# Reshaping a minibinder against a CtsR family regulator

The starting design is a 91-residue minibinder that rests its first and third helices on a CtsR family transcriptional regulator from Clostridia.

Target: MNSLSWEIEQYIKGQMEQAHSDVLEIQRSMLSQLFNCVPSQINYVLSTRFTPAQGYLVESRRGGGGFVRIVCLTFDGDEDLKQVLTETIGEEISQNEAEGLLESLLSQGYLEDRESLILKTMLKDRVIGGDKKSRDTLRANLLKHALSAICQ

Starting design: DKNEETARVMLRMIKLSRETDDLTEDEKRQLDEKEAAAEIFLKALEAHRAVKAAGEEDEDVRYNYFIGLANFLLGLPAFKRFNKALAERLQ

Here is the predicted structure of the unmutated complex.
Amino acid sequence: MNSLSWEIEQYIKGQMEQAHSDVLEIQRSMLSQLFNCVPSQINYVLSTRFTPAQGYLVESRRGGGGFVRIVCLTFDGDEDLKQVLTETIGEEISQNEAEGLLESLLSQGYLEDRESLILKTMLKDRVIGGDKKSRDTLRANLLKHALSAICQ
Amino acid sequence: DKNEETARVMLRMIKLSRETDDLTEDEKRQLDEKEAAAEIFLKALEAHRAVKAAGEEDEDVRYNYFIGLANFLLGLPAFKRFNKALAERLQ
Repeated sequence: MNSLSWEIEQYIKGQMEQAHSDVLEIQRSMLSQLFNCVPSQINYVLSTRFTPAQGYLVESRRGGGGFVRIVCLTFDGDEDLKQVLTETIGEEISQNEAEGLLESLLSQGYLEDRESLILKTMLKDRVIGGDKKSRDTLRANLLKHALSAICQ
Repeated sequence: DKNEETARVMLRMIKLSRETDDLTEDEKRQLDEKEAAAEIFLKALEAHRAVKAAGEEDEDVRYNYFIGLANFLLGLPAFKRFNKALAERLQ
């Protein structure tokens, strides 16, 4: 058994999820019409179900128009860390960047001291060899695979 | 840029939470840490863009941008968990 507020909430969350978007812009009147409810019910849902404590920011557009902008800061599931690391490392990473990333992961508790030491040592320019582009490309690939194995 | 937008939204959410939520001292400290990471990233991004727009290369500026971005992104799961825990405490 689902309340009207719950249905409005799930619709908004569903729209953001379907679009793979952290942002939804929608007219209050469209929501009122869709759910056959008064605008104050929409405002109630937005103010109670879409709060900063719940990971949302709701903004009204300047100049009126009845639009609201709903922003969500979500990283879903255990894949969030893996995706963050892949995005951060990219296709090429320098020795300094790799060492800095390893230090960040160590300080935030994602790596142990021994793991960090092994990776720093193995990924040095003098160990990998080759020209800068070849080294940085191989380093990025090795680091992504090593961190994927460690952060299972 | 998606990461820039995310950082600016996070800062706005932190400001609103400080103004409207009844935060414990530990919660205030956690928000200070997240805020600092986002601000460091945005400043490093600004410097990175300025060097690139000038047609220059600067390894220190590139490094600061990379590390600032990495620290910001690594903190987002913790910020998500923080918001969930805050919502549970305030209900």

Helix 1 crosses the target's strands, covering target Leu57, Val71 and neighbouring Leu73, with salt bridges alongside. Helix 3 follows the target's helices from Val84 to Leu105, then reaches target Phe75 and Ala53.

Every gain, loss and tie described here, like every structure, is computed rather than measured. Each step makes replacements in the working design, the best so far. Residues belong to the binder unless assigned to the target.

## Step 1: Met13Tyr + Lys80Leu

Met13 in helix 1 nestles among target Pro52, Gly55, Tyr56, Leu57 and Leu73; Lys80 in helix 3 hydrogen-bonds to target Phe75's backbone. Is this variant predicted to bind more strongly?

Result: No, about equally, so the starting design stays. Tyr13 keeps only target Pro52, while Leu80 loses the hydrogen bond but lies along target Leu73, Thr74 and Phe75. Packing gained may offset packing lost.

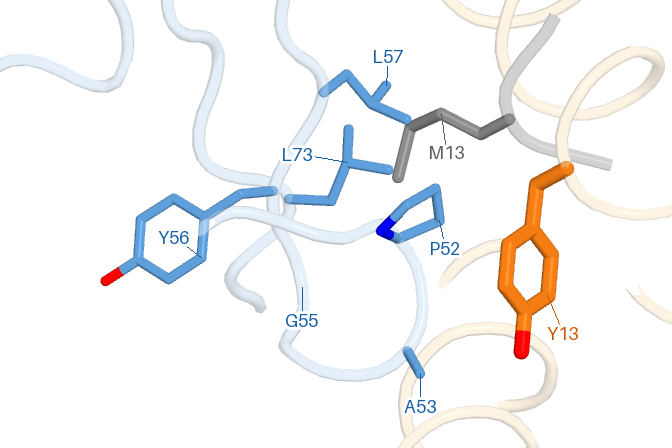
Met13Tyr near target Pro52, Leu57 and Leu73, with the old side chain gray, the new orange and target residues blue. These views use one predicted model apiece and draw its polar contacts as dashes; the discussion ignores those that don't recur across predictions.

## Step 2: Phe66Tyr + Ile67Ala + Leu74Phe

Along helix 3, Phe66 touches target Thr88, Ile93, Glu97 and Leu101, Ile67 covers target Gly100, and Leu74 meets target Leu105. Do these replacements reduce the predicted hold?

Result: Yes, greatly. The variant cannot be placed reliably, leaving no contacts to explain why.

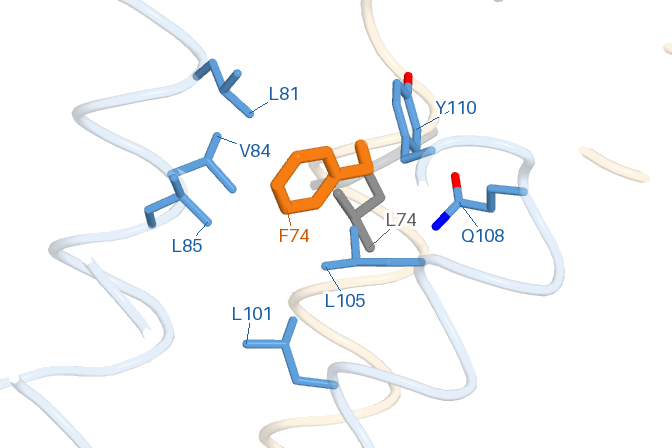
Leu74Phe among target Val84, Leu105 and Tyr110.

## Step 3: Phe66Val + Leu69Gln

Phe66 lies among target Thr88, Ile93, Glu97 and Leu101; nearby Leu69 has no steady partner. Does modelled binding get worse or better?

Result: Better, and this becomes the working design. Val66 touches only target Glu97, and Gln69 grazes target Glu87 and Thr88. Arg62 gains a hydrogen bond to target Glu92's backbone, and Tyr63 reaches target Gly100. Less bulk may let the helix settle, though neither replacement is tested alone.

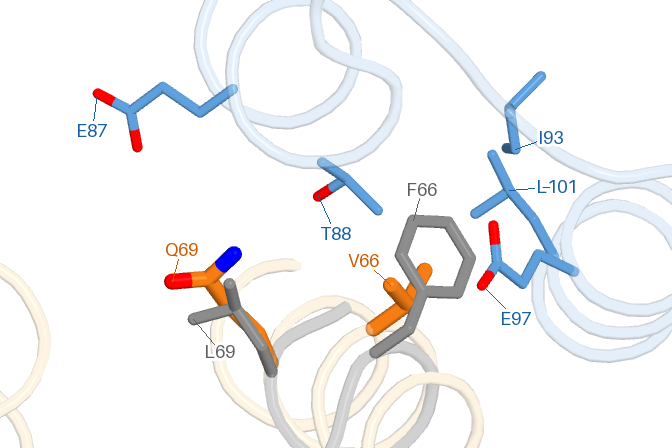
Phe66Val + Leu69Gln beside target Glu87, Thr88 and Glu97.

## Step 4: Glu5Pro + Met10Val + Tyr63His

In helix 1, Glu5 forms a salt bridge with target Arg69 and Met10 brushes target Leu73. Tyr63 covers target Asn96, Glu97 and Gly100. Predicted gain, loss or wash?

Result: A large loss, with no dependable arrangement of the complex. Proline may disturb helix 1, and histidine offers less packing surface than tyrosine.

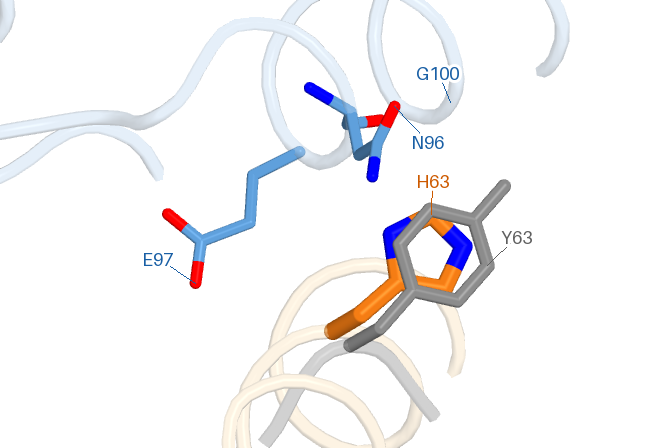
Tyr63His beside target Asn96, Glu97 and Gly100.

## Step 5: Glu5Thr + Arg12Phe + Lys80Phe

Glu5 and Arg12 pair with target Arg69 and Glu59 respectively; Lys80 bonds to target Phe75's backbone. Is stronger binding expected?

Result: No, far weaker. Both salt bridges vanish, and Val9 and Met13 lose some packing, although Phe80 meets target Leu73 and Thr74. The charge pairs probably help seat helix 1.

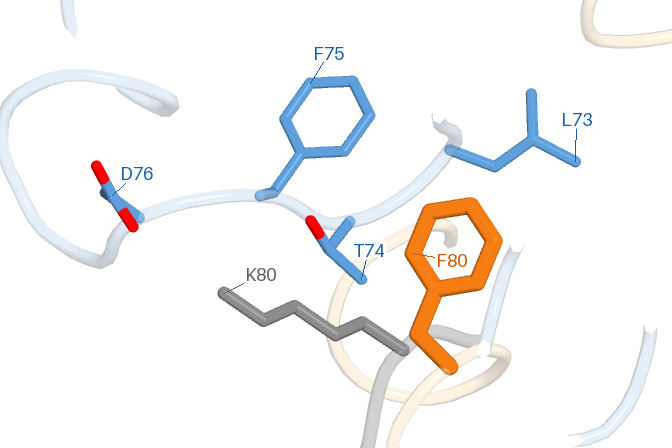
Lys80Phe beside target Leu73, Thr74 and Phe75.

## Step 6: Arg62Val + Pro77Thr

In helix 3, Arg62 pairs with target Glu97 and bonds to target Glu92's backbone; Pro77 makes no lasting contact. Does the modelled hold loosen?

Result: Yes, sharply. Val62 only skims target Glu97, as Thr77 does target Val84. A short, uncharged side chain cannot replace arginine's polar links, which may explain the drop.

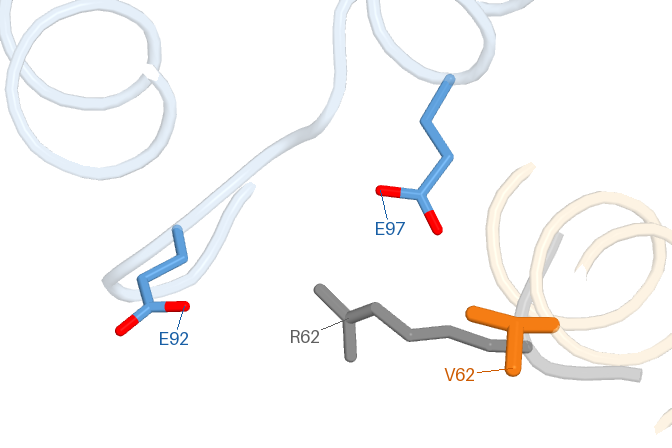
Arg62Val facing target Glu92 and Glu97.

## Step 7: Leu74Tyr + Lys80Ile + Asn83Tyr

Leu74 sits among target Val84, Leu105, Gln108 and Tyr110. Lys80 holds target Phe75, and Asn83 grazes target Pro52 and Ala53. Is predicted binding worse or better?

Result: Much worse, and the binder's position is uncertain. Tyrosine may be too large for the mostly nonpolar niche around position 74.

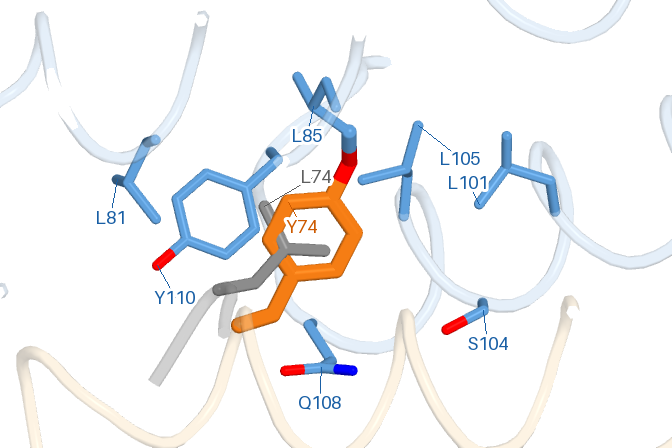
Leu74Tyr among target Leu105, Gln108 and Tyr110.

## Step 8: Glu5Trp + Ala70Gln + Asn71His

Glu5 pairs with target Arg69. Midway along helix 3, Ala70 touches target Thr88, and Asn71 hydrogen-bonds to target Ser104 and Gln108. Computed gain, loss or wash?

Result: A heavy loss. Trp5 covers target Val23, Arg69 and Val71, Gln70 adds target Leu101, and His71 keeps both bonds. However, the salt bridge goes, as do hydrogen bonds from Asn3 to target Glu87 and Arg62 to target Glu92. Extra packing apparently cannot compensate.

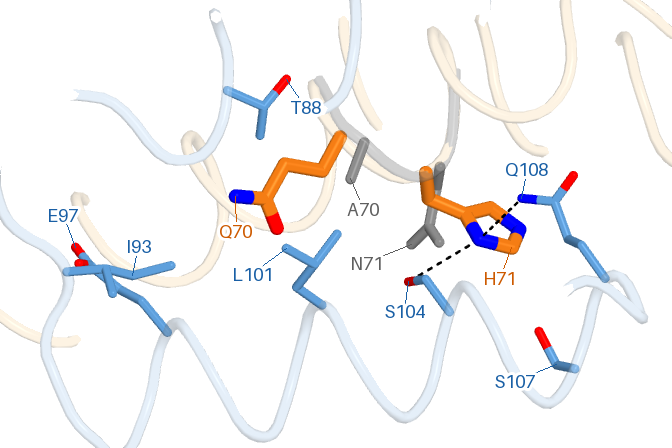
Ala70Gln + Asn71His near target Thr88, Leu101, Ser104 and Gln108.

## Step 9: Tyr63Leu + Leu74Ile

Tyr63 spans target Asn96, Glu97 and Gly100; Leu74 fills the niche beside target Leu105. Does this make a stronger predicted binder?

Result: No, a far weaker one, without a trustworthy placement. Both new residues are hydrophobic, suggesting that shape matters too.

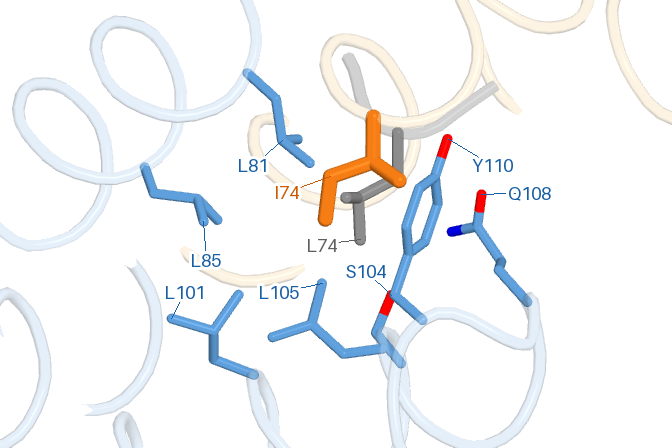
Leu74Ile near target Leu101, Leu105 and Tyr110.

## Step 10: Tyr63Arg + Phe79Leu

Tyr63 rests on target Asn96, Glu97 and Gly100; farther along helix 3, Phe79 brushes target Leu73. Is the computed hold reduced?

Result: Yes. Arg63 hydrogen-bonds to target Asn96 and pairs with target Glu103, while Leu79 skims target Phe75. Yet Arg62, Ala70 and Leu74 all lose contacts, so the new links may pull the helix out of position.

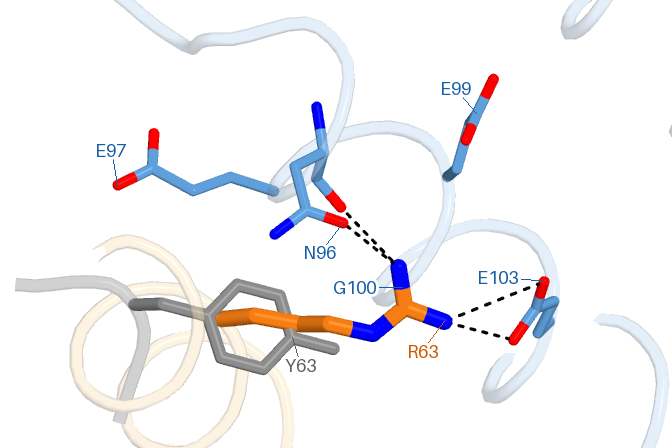
Tyr63Arg near target Asn96, Gly100 and Glu103.

## Step 11: Ala70Lys + Asn83Leu

Ala70 abuts target Thr88; Asn83 lightly touches target Pro52 and Ala53. Should we expect worse or better binding?

Result: Far worse, with no clear bound arrangement. Lysine may force length and charge into a space suited to alanine.

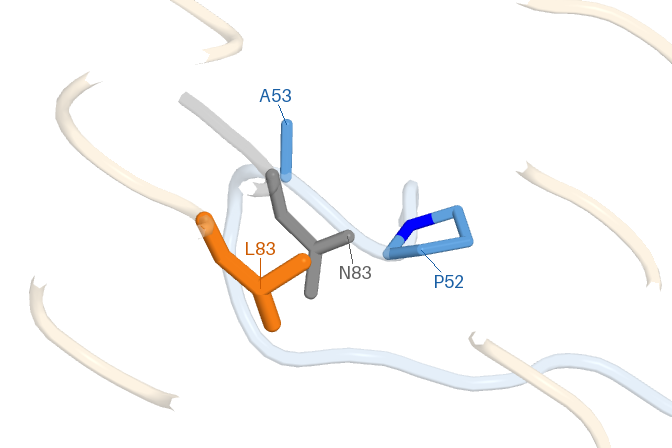
Asn83Leu beside target Pro52 and Ala53.

## Step 12: Glu5Leu + Tyr63Glu

Glu5 bridges to target Arg69; Tyr63 covers target Asn96, Glu97 and Gly100. Is the prediction a gain, loss or wash?

Result: A large loss. Leu5 merely grazes target Val23. Glu63 hydrogen-bonds to target Asn96 but lies against target Glu97. Losing a salt bridge while bringing acids together is plausibly costly.

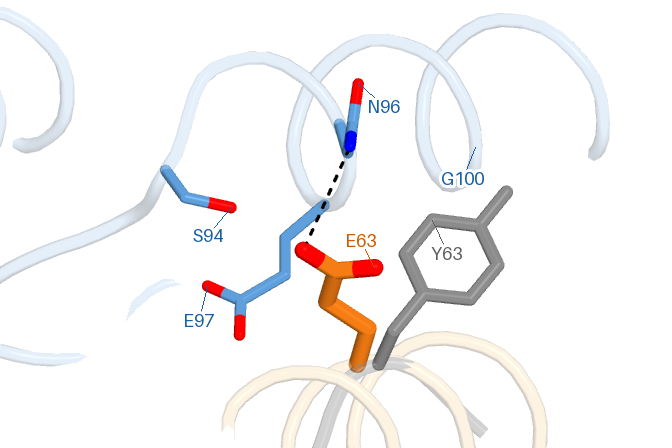
Tyr63Glu beside target Asn96 and Glu97.

## Step 13: Thr6Arg + Ala70Thr + Asn71Asp

Thr6 in helix 1 brushes target Leu73, Ala70 meets target Thr88, and Asn71 bonds to target Ser104 and Gln108. Is modelled binding stronger?

Result: No, weaker. Arg6 pairs with target Asp22 and leans on target Leu73 and Phe75, but Thr70 makes only glancing contacts and Asp71 loses target Gln108. A poorer fit along helix 3 may outweigh the new salt bridge.

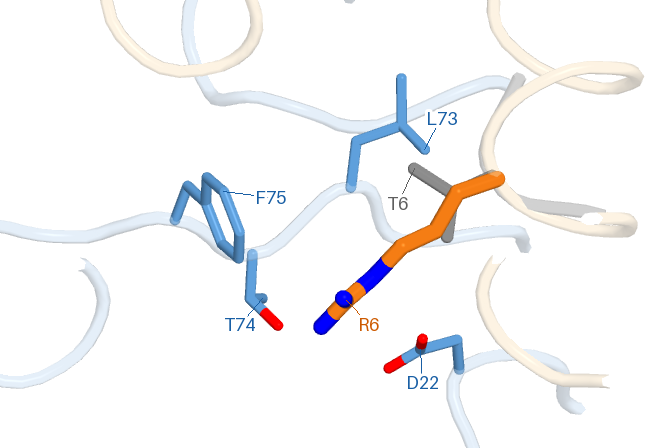
Thr6Arg near target Asp22, Leu73 and Phe75.

## Step 14: Arg12Leu + Arg62Phe

Arg12 and Arg62 form salt bridges with target Glu59 and Glu97 respectively. Does replacing them weaken the predicted hold?

Result: Yes, severely, and no convincing placement emerges. Nonpolar side chains cannot pair with these acids, so each helix probably loses an anchor.

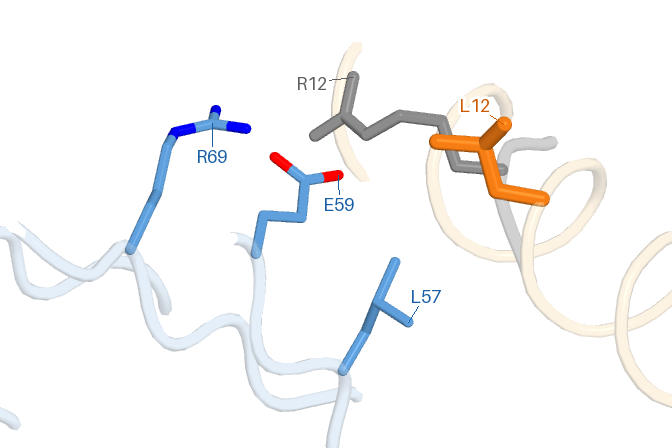
Arg12Leu near target Leu57, Glu59 and Arg69.

## Step 15: Val9Ile + Ala70Phe + Asn71Asp

Val9 in helix 1 fits against target Leu57, Val71 and Leu73. Ala70 touches target Thr88; Asn71 bonds to target Ser104 and Gln108. Does computed binding worsen or improve?

Result: It worsens greatly, leaving the complex's geometry uncertain. A ring at position 70 could wedge binder and target apart.

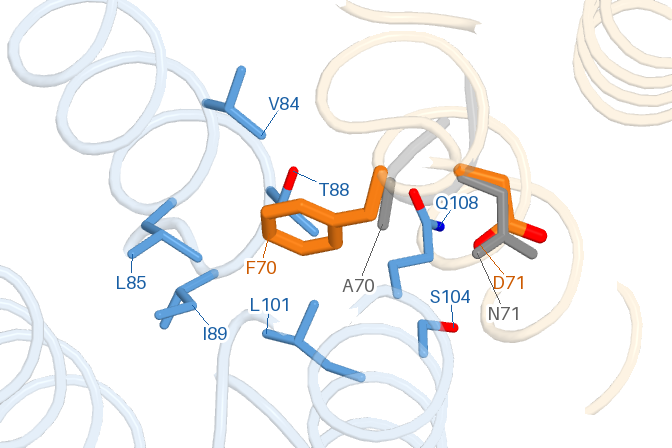
Ala70Phe + Asn71Asp, laid onto the working design's pose, near target Thr88, Leu101 and Ser104.

## Step 16: Arg62Asp + Lys84Tyr

Arg62 links target Glu92 and Glu97; late in helix 3, Lys84 skims target Ala53. Expected gain, loss or wash?

Result: A steep loss. Asp62 puts negative charge beside target Glu97, and Tyr84 finds no steady partner. Attraction has probably become repulsion.

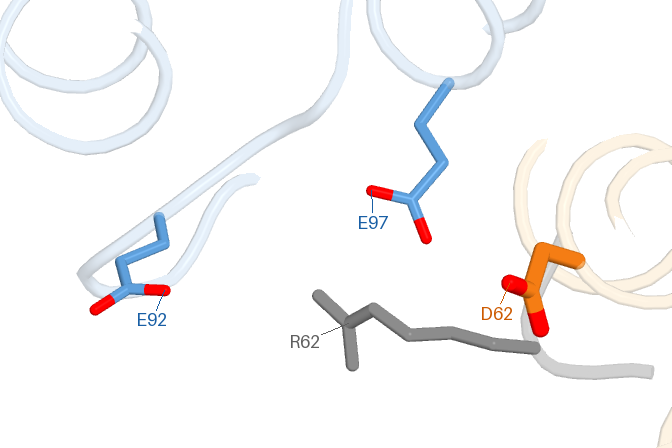
Arg62Asp facing target Glu92 and Glu97.

## Step 17: Val9Leu + Tyr63Gln + Leu74Ile

Val9 meets target Leu57, Val71 and Leu73, Tyr63 covers the surface around target Glu97, and Leu74 sits beside target Leu105. Is this variant predicted to be stronger?

Result: No, much weaker, and where it sits is unresolved. Reshaping several packing residues together may spoil a close fit.

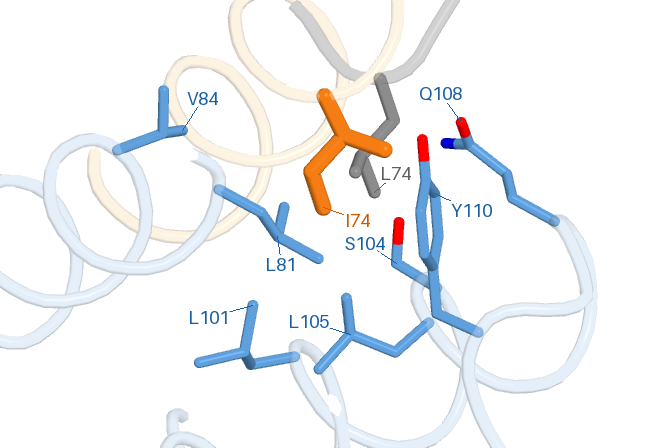
Leu74Ile among target Val84, Leu105 and Tyr110.

## Step 18: Asp21Tyr + Gln69Leu + Pro77Ile

Asp21, in a loop, and Pro77 lack steady contacts; Gln69 grazes target Glu87 and Thr88. Do these replacements reduce the predicted hold?

Result: No, it becomes much firmer, and this is the new working design. Tyr21 rests on target Ala53 and hydrogen-bonds to its backbone. The restored Leu69 presses against target Glu87 and Thr88, and Ile77 meets target Asp80. Asn71 and Leu74 lose hydrogen bonds to target Gln108 and Tyr110 respectively. Broader packing and removal of a helical proline may both help, but their contributions cannot be separated.

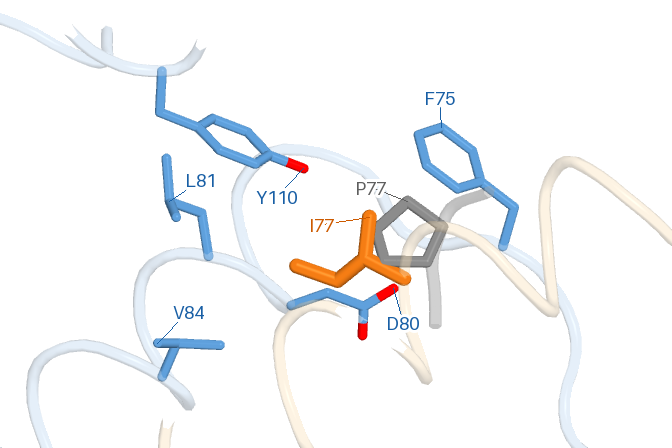
Pro77Ile near target Phe75, Asp80 and Val84.

## The resulting design: Asp21Tyr + Phe66Val + Pro77Ile

The overall best design comes from steps 3 and 18, with position 69 back at leucine. It is predicted to bind far better than the start, through a confidently modelled interface.

Final design: DKNEETARVMLRMIKLSRETYDLTEDEKRQLDEKEAAAEIFLKALEAHRAVKAAGEEDEDVRYNYVIGLANFLLGLIAFKRFNKALAERLQ

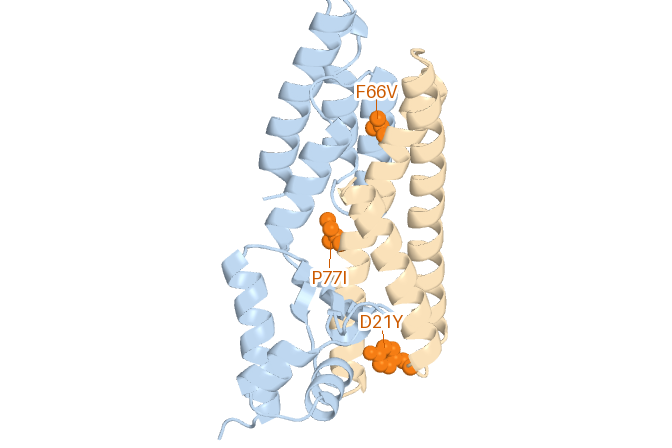
The final complex, with the target pale blue, the binder pale orange and side chains that differ from the start as orange spheres.

## What this target wants

Because replacements come in groups, preferences at single positions are inferences. On helix 1, the predictions favor nonpolar Val9 and Met13 over target Leu57 and Leu73, flanked by acidic Glu5 opposite target Arg69 and basic Arg12 opposite target Glu59.

On helix 3, they favor positive Arg62 beside target Glu97, aromatic Tyr63, compact Val66 and Ala70, hydrogen-bonding Asn71, and leucine's particular shape at 74. Lightly engaged positions offer room for added packing, as with the combination of Tyr21, Leu69 and Ile77.

The predictions argue against removing the salt bridges, placing acids near target Glu97, enlarging Ala70, or exchanging Tyr63 or Leu74, even when a replacement brings new contacts of its own.